# Side-chain requirements for a minibinder against a helical site on a nucleotidyltransferase

A protein surface that mixes exposed hydrocarbon with charged groups poses a double problem. A binder has to shield the nonpolar side chains from water while leaving the neighbouring charges either solvated or suitably paired. The helical site examined here, on a nucleotidyltransferase from unclassified Elusimicrobiota, was of this kind.

Target sequence, possibly a single domain of the protein: MDRLKIRLEESKKACKTFLDALNVKDPTTLERDGTIQRFEYTFETVWKTVQLYLTEVESLPANSPKGVFRALGESGILSASETIQALAMADDRNRTVHTYIEAVAAQIYSQLKEYSVLLSEIIRRISKKSSKV

Starting minibinder, 69 residues: MAELRRLGEEYLARAEQVSDALWLLRFLRRHFEREAAKGTPEAPELRRMVEELDRAIVRNEARQRRENQ

Modelled complex:
């Protein structure tokens, strides 16, 4: 449980830096690419924190980003629409290897505000559920 | 009703574009079936959405079988 608390704090910090990058108005190409990199880091940090939460609190093993998001949907932590969004987000995370292509970078960037909100909400909800330890 | 139909169509379209869409379609089917069972005025439209999800599941199962040959 101490390990989960540390991971939750790391996730909160990652979500904060990601949100800060998204608040830059009229970003340059460099700023946009940096924001996509913060998405990649935040996504990895959050899904691994959820994985630890599921193992320690719910006794539910999950071995992939989509696996953890499916489990959140099945448990009701994510709504039906949030579950669709989370699985689409995982697809976009995999597409970030192609952001050297301008059209791909622009398309992914256009989704990042909504993904930031989703990732922050996931951490808030599991932090609340795990605080009773 | 028109807003619920629009949202259901949007959910179905987005779900089919996610990789490994079968899990998501089946999850949505269970969700809408449970909501329809509550007996609210929305239940007939929710049952129609379950029927649409059933057809989408059949299409995606057939596609997956072809891809696995």
């Amino acid at each position: 449980m101490d390990r989960l608390k540390i991971r939750l704090e790391e996730s909160k910090k990652a979500c904060k830096t990601f949100l800060d990058a998204l608040n830059v108005k009229d970003p340059t190409t460099l700023e946009r690419d940096g924001t996509i990199q913060r998405f990649e880091y935040t996504f990895e940090t959050v899904w691994k924190t959820v994985q630890l939460y599921l193992t320690e609190v719910e006794s539910l093993p999950a071995n992939s980003p989509k696996g953890v998001f499916r489990a959140l949907g099945e448990s009701g932590i994510l709504s039906a629409s949030e579950t669709i969004q989370a699985l689409a987000m995982a697809d976009d995370r995999n597409r970030t290897v192609h952001t050297y292509i301008e059209a791909v970078a622009a398309q992914i960037y256009s989704q990042l505000k909504e993904y930031s909100v989703l990732l922050s909400e996931i951490i808030r909800r599991i932090s609340k559920k795990s605080s009773k330890v | 009703m028109a807003e619920l139909r629009r949202l259901g169509e949007e959910y179905l379209a987005r779900a089919e574009q996610v990789s490994d869409a079968l899990w998501l379609l089946r999850f949505l089917r269970r969700h809408f079936e449970r909501e329809a069972a509550k007996g609210t005025p929305e239940a007939p439209e929710l049952r129609r959405m379950v029927e649409e999800l059933d057809r989408a599941i059949v299409r995606n199962e057939a596609r997956q079988r072809r891809e696995n040959q």

On the target, Ala80, Ile84, Leu87 and Ala88 supplied nonpolar surface, alongside Gly73 and the polar Ser81, Thr83 and Gln85. Lys66, Arg70, Glu74 and Asp91 carried the charges. The starting binder met the site through helices 1 and 2. Each variant added one substitution to the current lead, meaning the best design up to that point, and was compared with it. All structures and outcomes were computational predictions, and none was tested experimentally.

## Helix 3 and the helix 1 side of the interface

The substitution L46E, in binder helix 3, left the modelled interface essentially unchanged. Neither leucine nor glutamate made a persistent contact with the target, so the added charge had no evident partner there. The starting design remained the current lead.

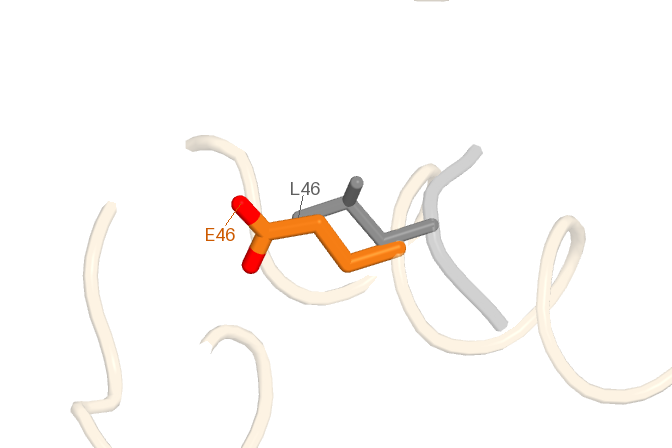
L46E, with the old side chain in gray and the new one in orange; target residues, blue in these close-ups, were too distant to be drawn here. The close-ups each come from a single predicted structure, whose polar contacts are dashed; the text follows the consensus of the predictions, so the two can differ.

With R14S, in helix 1, the modelled interface improved. Arg14 had rested against target Ile84, whereas the short serine had no lasting contact, and the binder shifted its pose. Binder Leu4 now met target Ala80 and Ser81, and binder Leu7 also reached Ser81. In exchange, binder Tyr11 left Ser81, and binder Val18 left target Leu87 and Ala88. Removing the long arginine may have let helix 1 settle more favorably, which would make the benefit indirect. R14S was carried forward.

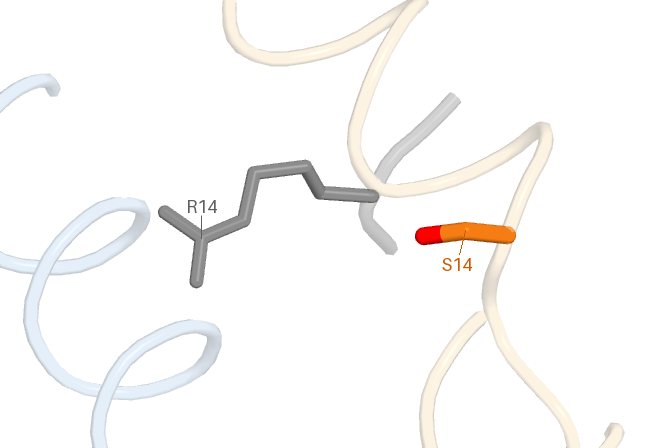
R14S, with the old binder laid onto the new pose and no target residue near enough to be drawn.

G8M, also in helix 1, improved the modelled interface further and was retained in the current lead. Glycine and methionine both only grazed target Ile84, so the contacts did not explain the gain. Methionine generally favors a helix more than glycine does, and a steadier helix 1 was one possible cause.

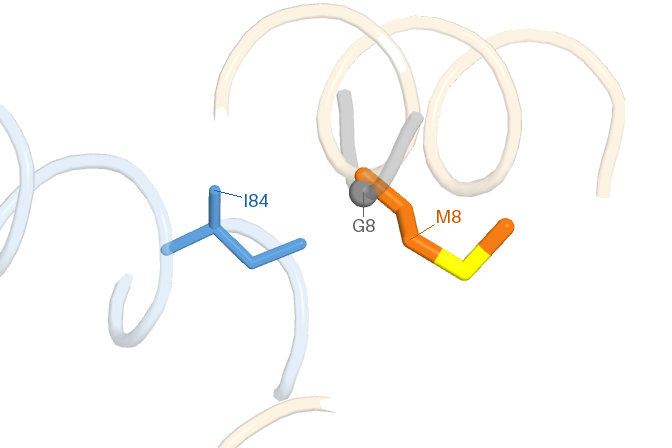
G8M beside target Ile84.

## Helix 2 opposite target Ile84

On introduction of L28F in helix 2, the modelled interface deteriorated sharply. Binder Leu28 had lain against target Ile84, and phenylalanine kept that contact while also reaching Ala80. Elsewhere, however, binder Leu7 lost target Ser81 and binder Leu24 lost Ile84. Binder Asp20 also ceased to lie near the like-charged target Asp91, but any relief was evidently insufficient. The larger, rigid ring probably disturbed the fit of the surrounding side chains, and leucine was kept.

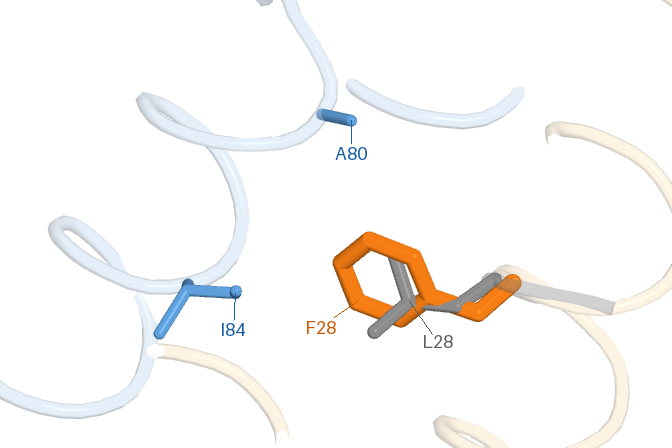
L28F with target Ala80 and Ile84.

## Helix 3 and the loop between helices 1 and 2

E67L, near the end of helix 3, made no appreciable difference to the modelled interface and was not adopted. Neither side chain engaged the target consistently, so the added hydrocarbon apparently had no target surface to cover.

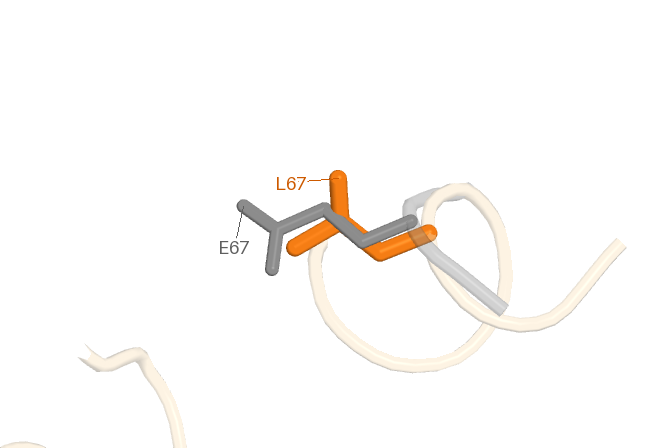
E67L, with no target residue close enough to be shown.

The modelled interface also held level with Q17K, in the loop between binder helices 1 and 2. Like the glutamine before it, lysine found no regular partner on the target, despite the acidic residues in the site. Gln17 stayed.

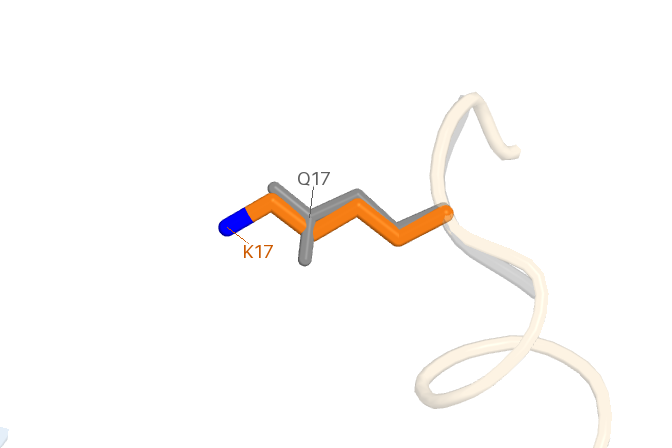
Q17K, with no target residue within drawing range.

Shortening an acidic side chain in helix 3 through E42D had a neutral outcome. The charge was conserved, and neither residue maintained contact with the target. The current lead still carried only R14S and G8M.

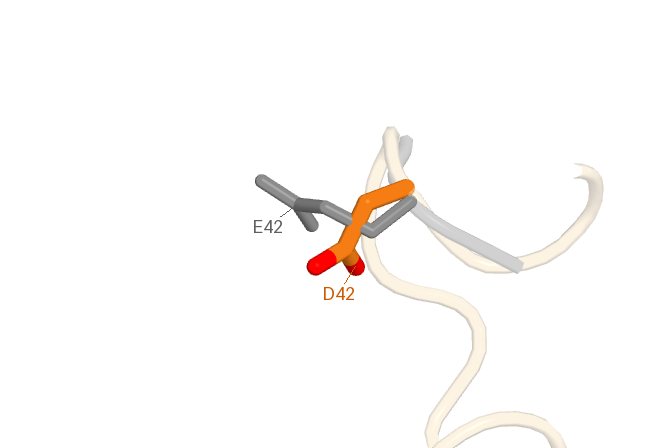
E42D, with the target too far away to appear.

## Around target Glu74 and Ala80

R30H, in helix 2, left the modelled interface about where it was. Binder Arg30 had formed a salt bridge with target Glu74, which the shorter, mostly neutral histidine did not replace. Binder Phe27 also lost its contact with Glu74, while binder Trp23 gained a hydrogen bond to that residue. The new bond may have offset the losses, or the salt bridge may have contributed little. Arginine was retained.

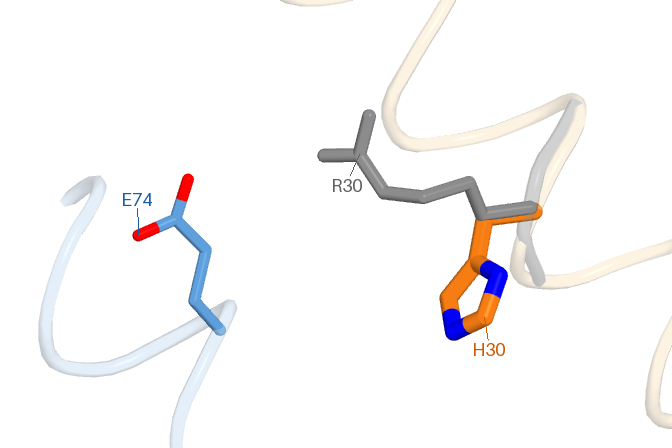
R30H and target Glu74.

The modelled interface deteriorated with L4F, near the start of helix 1. Leucine had covered target Ala80 and Ser81, and phenylalanine touched both as well as Ile84. The contacts alone therefore did not account for the decline, although a flat ring may have fitted these small residues less well than a branched side chain. The variant was set aside.

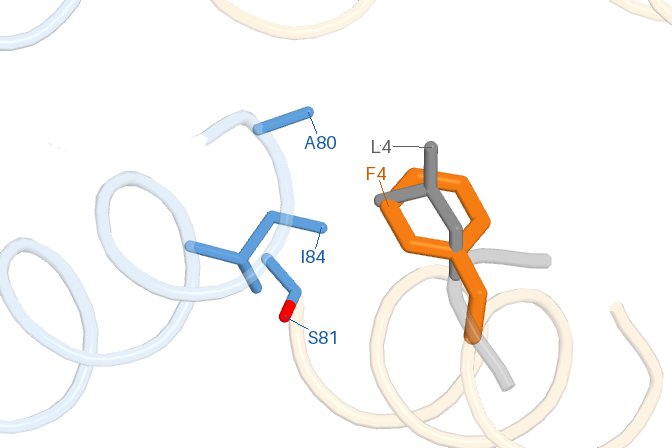
L4F with target Ala80, Ser81 and Ile84.

F27M, in helix 2, caused a large deterioration of the modelled interface. The ring of binder Phe27 had spanned target Gly73, Glu74, Ala80 and Thr83, whereas methionine held only Ala80 and Thr83. Glycine leaves the backbone of a helix accessible, and a broad ring probably covered that surface better than a narrow, flexible chain could. Binder Trp23 gained a hydrogen bond to Glu74 here too, without rescuing the variant. Phe27 was kept.

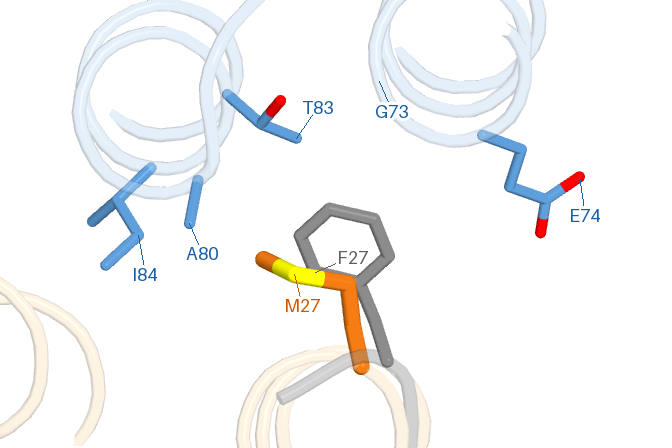
F27M with target Gly73, Glu74, Ala80, Thr83 and Ile84.

## The region of target Lys66, and binder helix 3

When D20A was made in helix 2, the modelled interface deteriorated markedly. In the current lead, binder Asp20 lay against target Lys66 and formed a salt bridge with it, while also sitting close to the negative charge of target Asp91. Alanine removed the attraction and the possible repulsion together. The result suggested that pairing with lysine outweighed the cost of the nearby carboxylate, and aspartate remained.

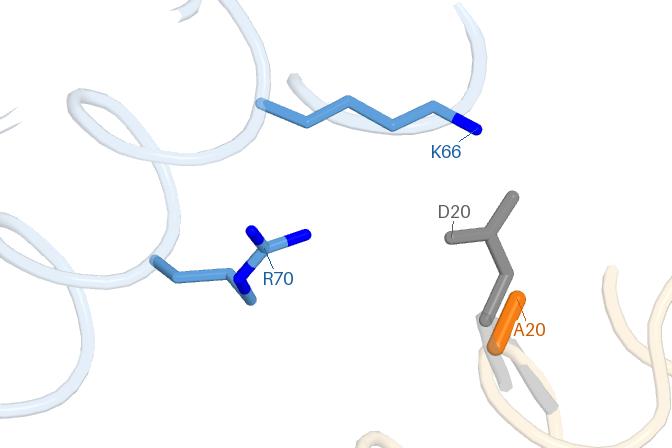
D20A with target Lys66 and Arg70.

V50A, in helix 3, had little effect on the modelled interface and was not taken forward. Valine had no sustained contact with the target, and trimming it to alanine created none.

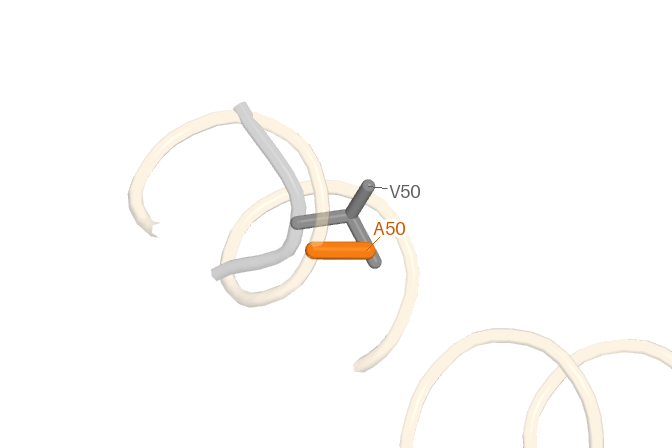
V50A, with no target residue near enough to be included.

## Helix 1 opposite target Ser81 and Ile84

The variant M8W was about equal to the current lead, so methionine stayed. Despite its bulk, tryptophan only brushed target Ile84, as methionine had. Their similar performance was compatible with the earlier gain having come from replacing glycine, without any need for a particular side-chain fit.

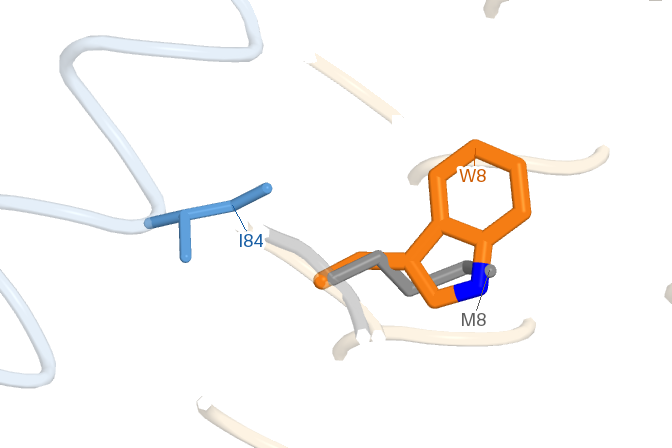
M8W beside target Ile84.

At the adjacent position, L7W made the modelled interface deteriorate substantially and was discarded. Binder Leu7 had bridged target Ser81 and Ile84, but tryptophan retained only Ile84. The indole was perhaps too large to sit against both turns of the target helix as leucine had.

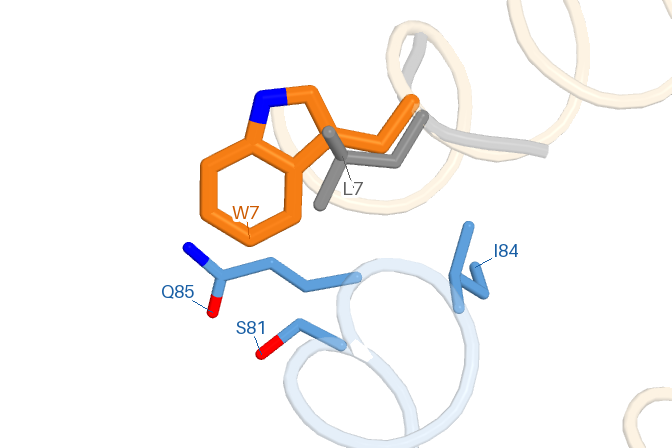
L7W with target Ser81, Ile84 and Gln85.

## Around target Leu87, Lys66 and Ile84

With W23I, in helix 2, the modelled interface deteriorated severely. Binder Trp23 had extended across target Arg70, Glu74, Thr83 and Leu87. An indole can cover both a nonpolar residue and the hydrocarbon stems of charged ones, a reach that the smaller isoleucine presumably lacked. The variant could not be placed reliably on the target, so its own contacts could not be interpreted. Tryptophan was retained.

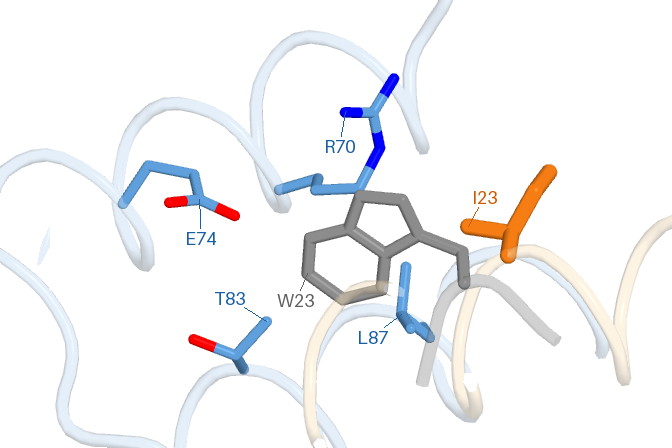
W23I with target Arg70, Glu74, Thr83 and Leu87.

Y11L, in helix 1, brought a steep deterioration in the modelled interface. In the current lead, binder Tyr11 lay over target Ile84, Leu87 and Ala88 and hydrogen-bonded to Lys66, and leucine sustained none of these interactions. Binder Ser19 picked up a hydrogen bond to Lys66 and binder Leu24 reached Leu87, while binder Phe27 lost target Glu74. Tyrosine, which was kept, seemed suited to this boundary between nonpolar and charged surface because it combined a ring with a polar tip.

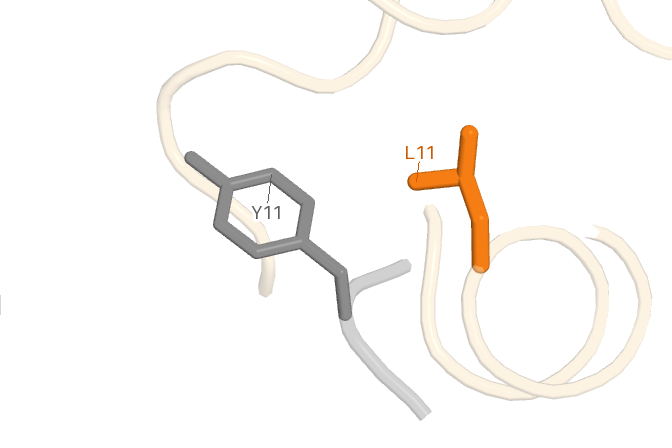
Y11L, with the old binder superimposed on the new pose and no target residue close enough to be drawn.

The helix 2 substitution D20P made the modelled interface far worse and was rejected. No dependable binding orientation emerged. Like alanine, proline could not supply the salt bridge to target Lys66, which offered a common explanation for both results at this position. Its constrained backbone may have added a further penalty.

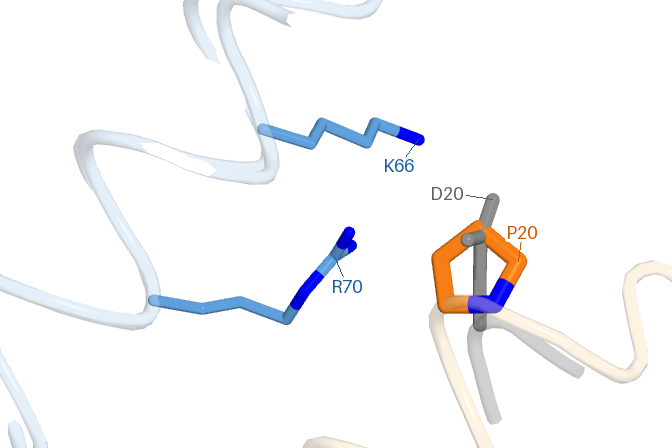
D20P, with the variant laid onto the earlier design's pose and target Lys66 and Arg70 drawn.

After L28A, in helix 2, the modelled interface deteriorated. Alanine gave up the contact that leucine had made with target Ile84. Binder Leu4 gained contact with Ile84, and binder Phe27 lost target Glu74. Taken with the larger decline for phenylalanine, this suggested that position 28 needed an intermediate size, enough to reach the target without disturbing its neighbours. Leucine remained.

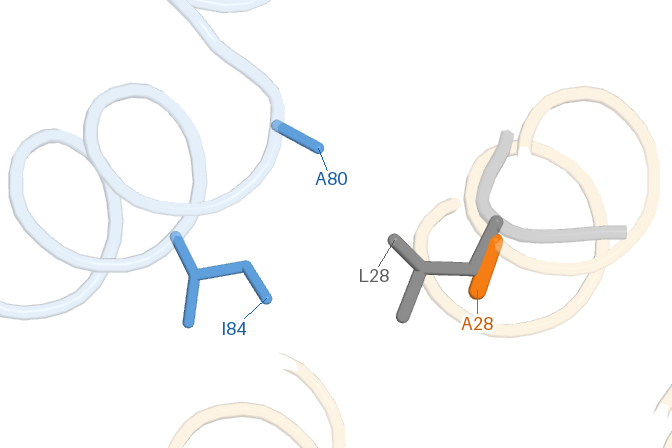
L28A with target Ala80 and Ile84.

## The resulting interface

The best design overall carried R14S and G8M. Its modelled interface was greatly improved over that of the starting binder and was predicted with confidence.

Final sequence: MAELRRLMEEYLASAEQVSDALWLLRFLRRHFEREAAKGTPEAPELRRMVEELDRAIVRNEARQRRENQ

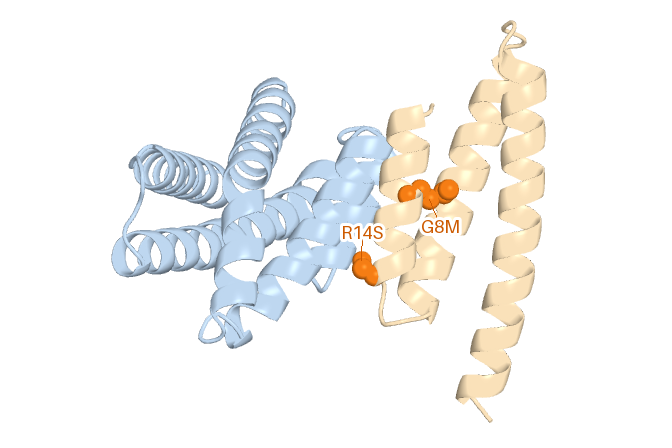
The whole final complex, with the target in pale blue, the binder in pale orange and the side chains introduced by R14S and G8M as orange spheres.

The predictions favored a binder built around aromatic side chains: Tyr11 over target Ile84, Leu87 and Ala88 with a hydrogen bond to Lys66, Trp23 between target Arg70 and Leu87, and Phe27 across the surface near target Gly73 and Ala80. They also favored aspartate at binder position 20, paired with target Lys66, whereas the salt bridge from binder Arg30 to target Glu74 appeared dispensable. Around target Ala80, Ser81 and Ile84, leucine was preferred to the alternatives tried at binder positions 4, 7 and 28. Binder Leu24 and His31 also contacted this patch but were not varied.

In helix 1, the predictions favored serine over arginine at position 14 and methionine over glycine at position 8, where tryptophan served about as well. The substitutions tried in the loop and helix 3 offered no advantage. The changes to avoid, as modelled, were replacing the interface aromatics with nonaromatic side chains, removing the carboxylate at position 20, shrinking Leu28, and enlarging Leu4, Leu7 or Leu28 to an aromatic residue, even where the ring touched more of the target.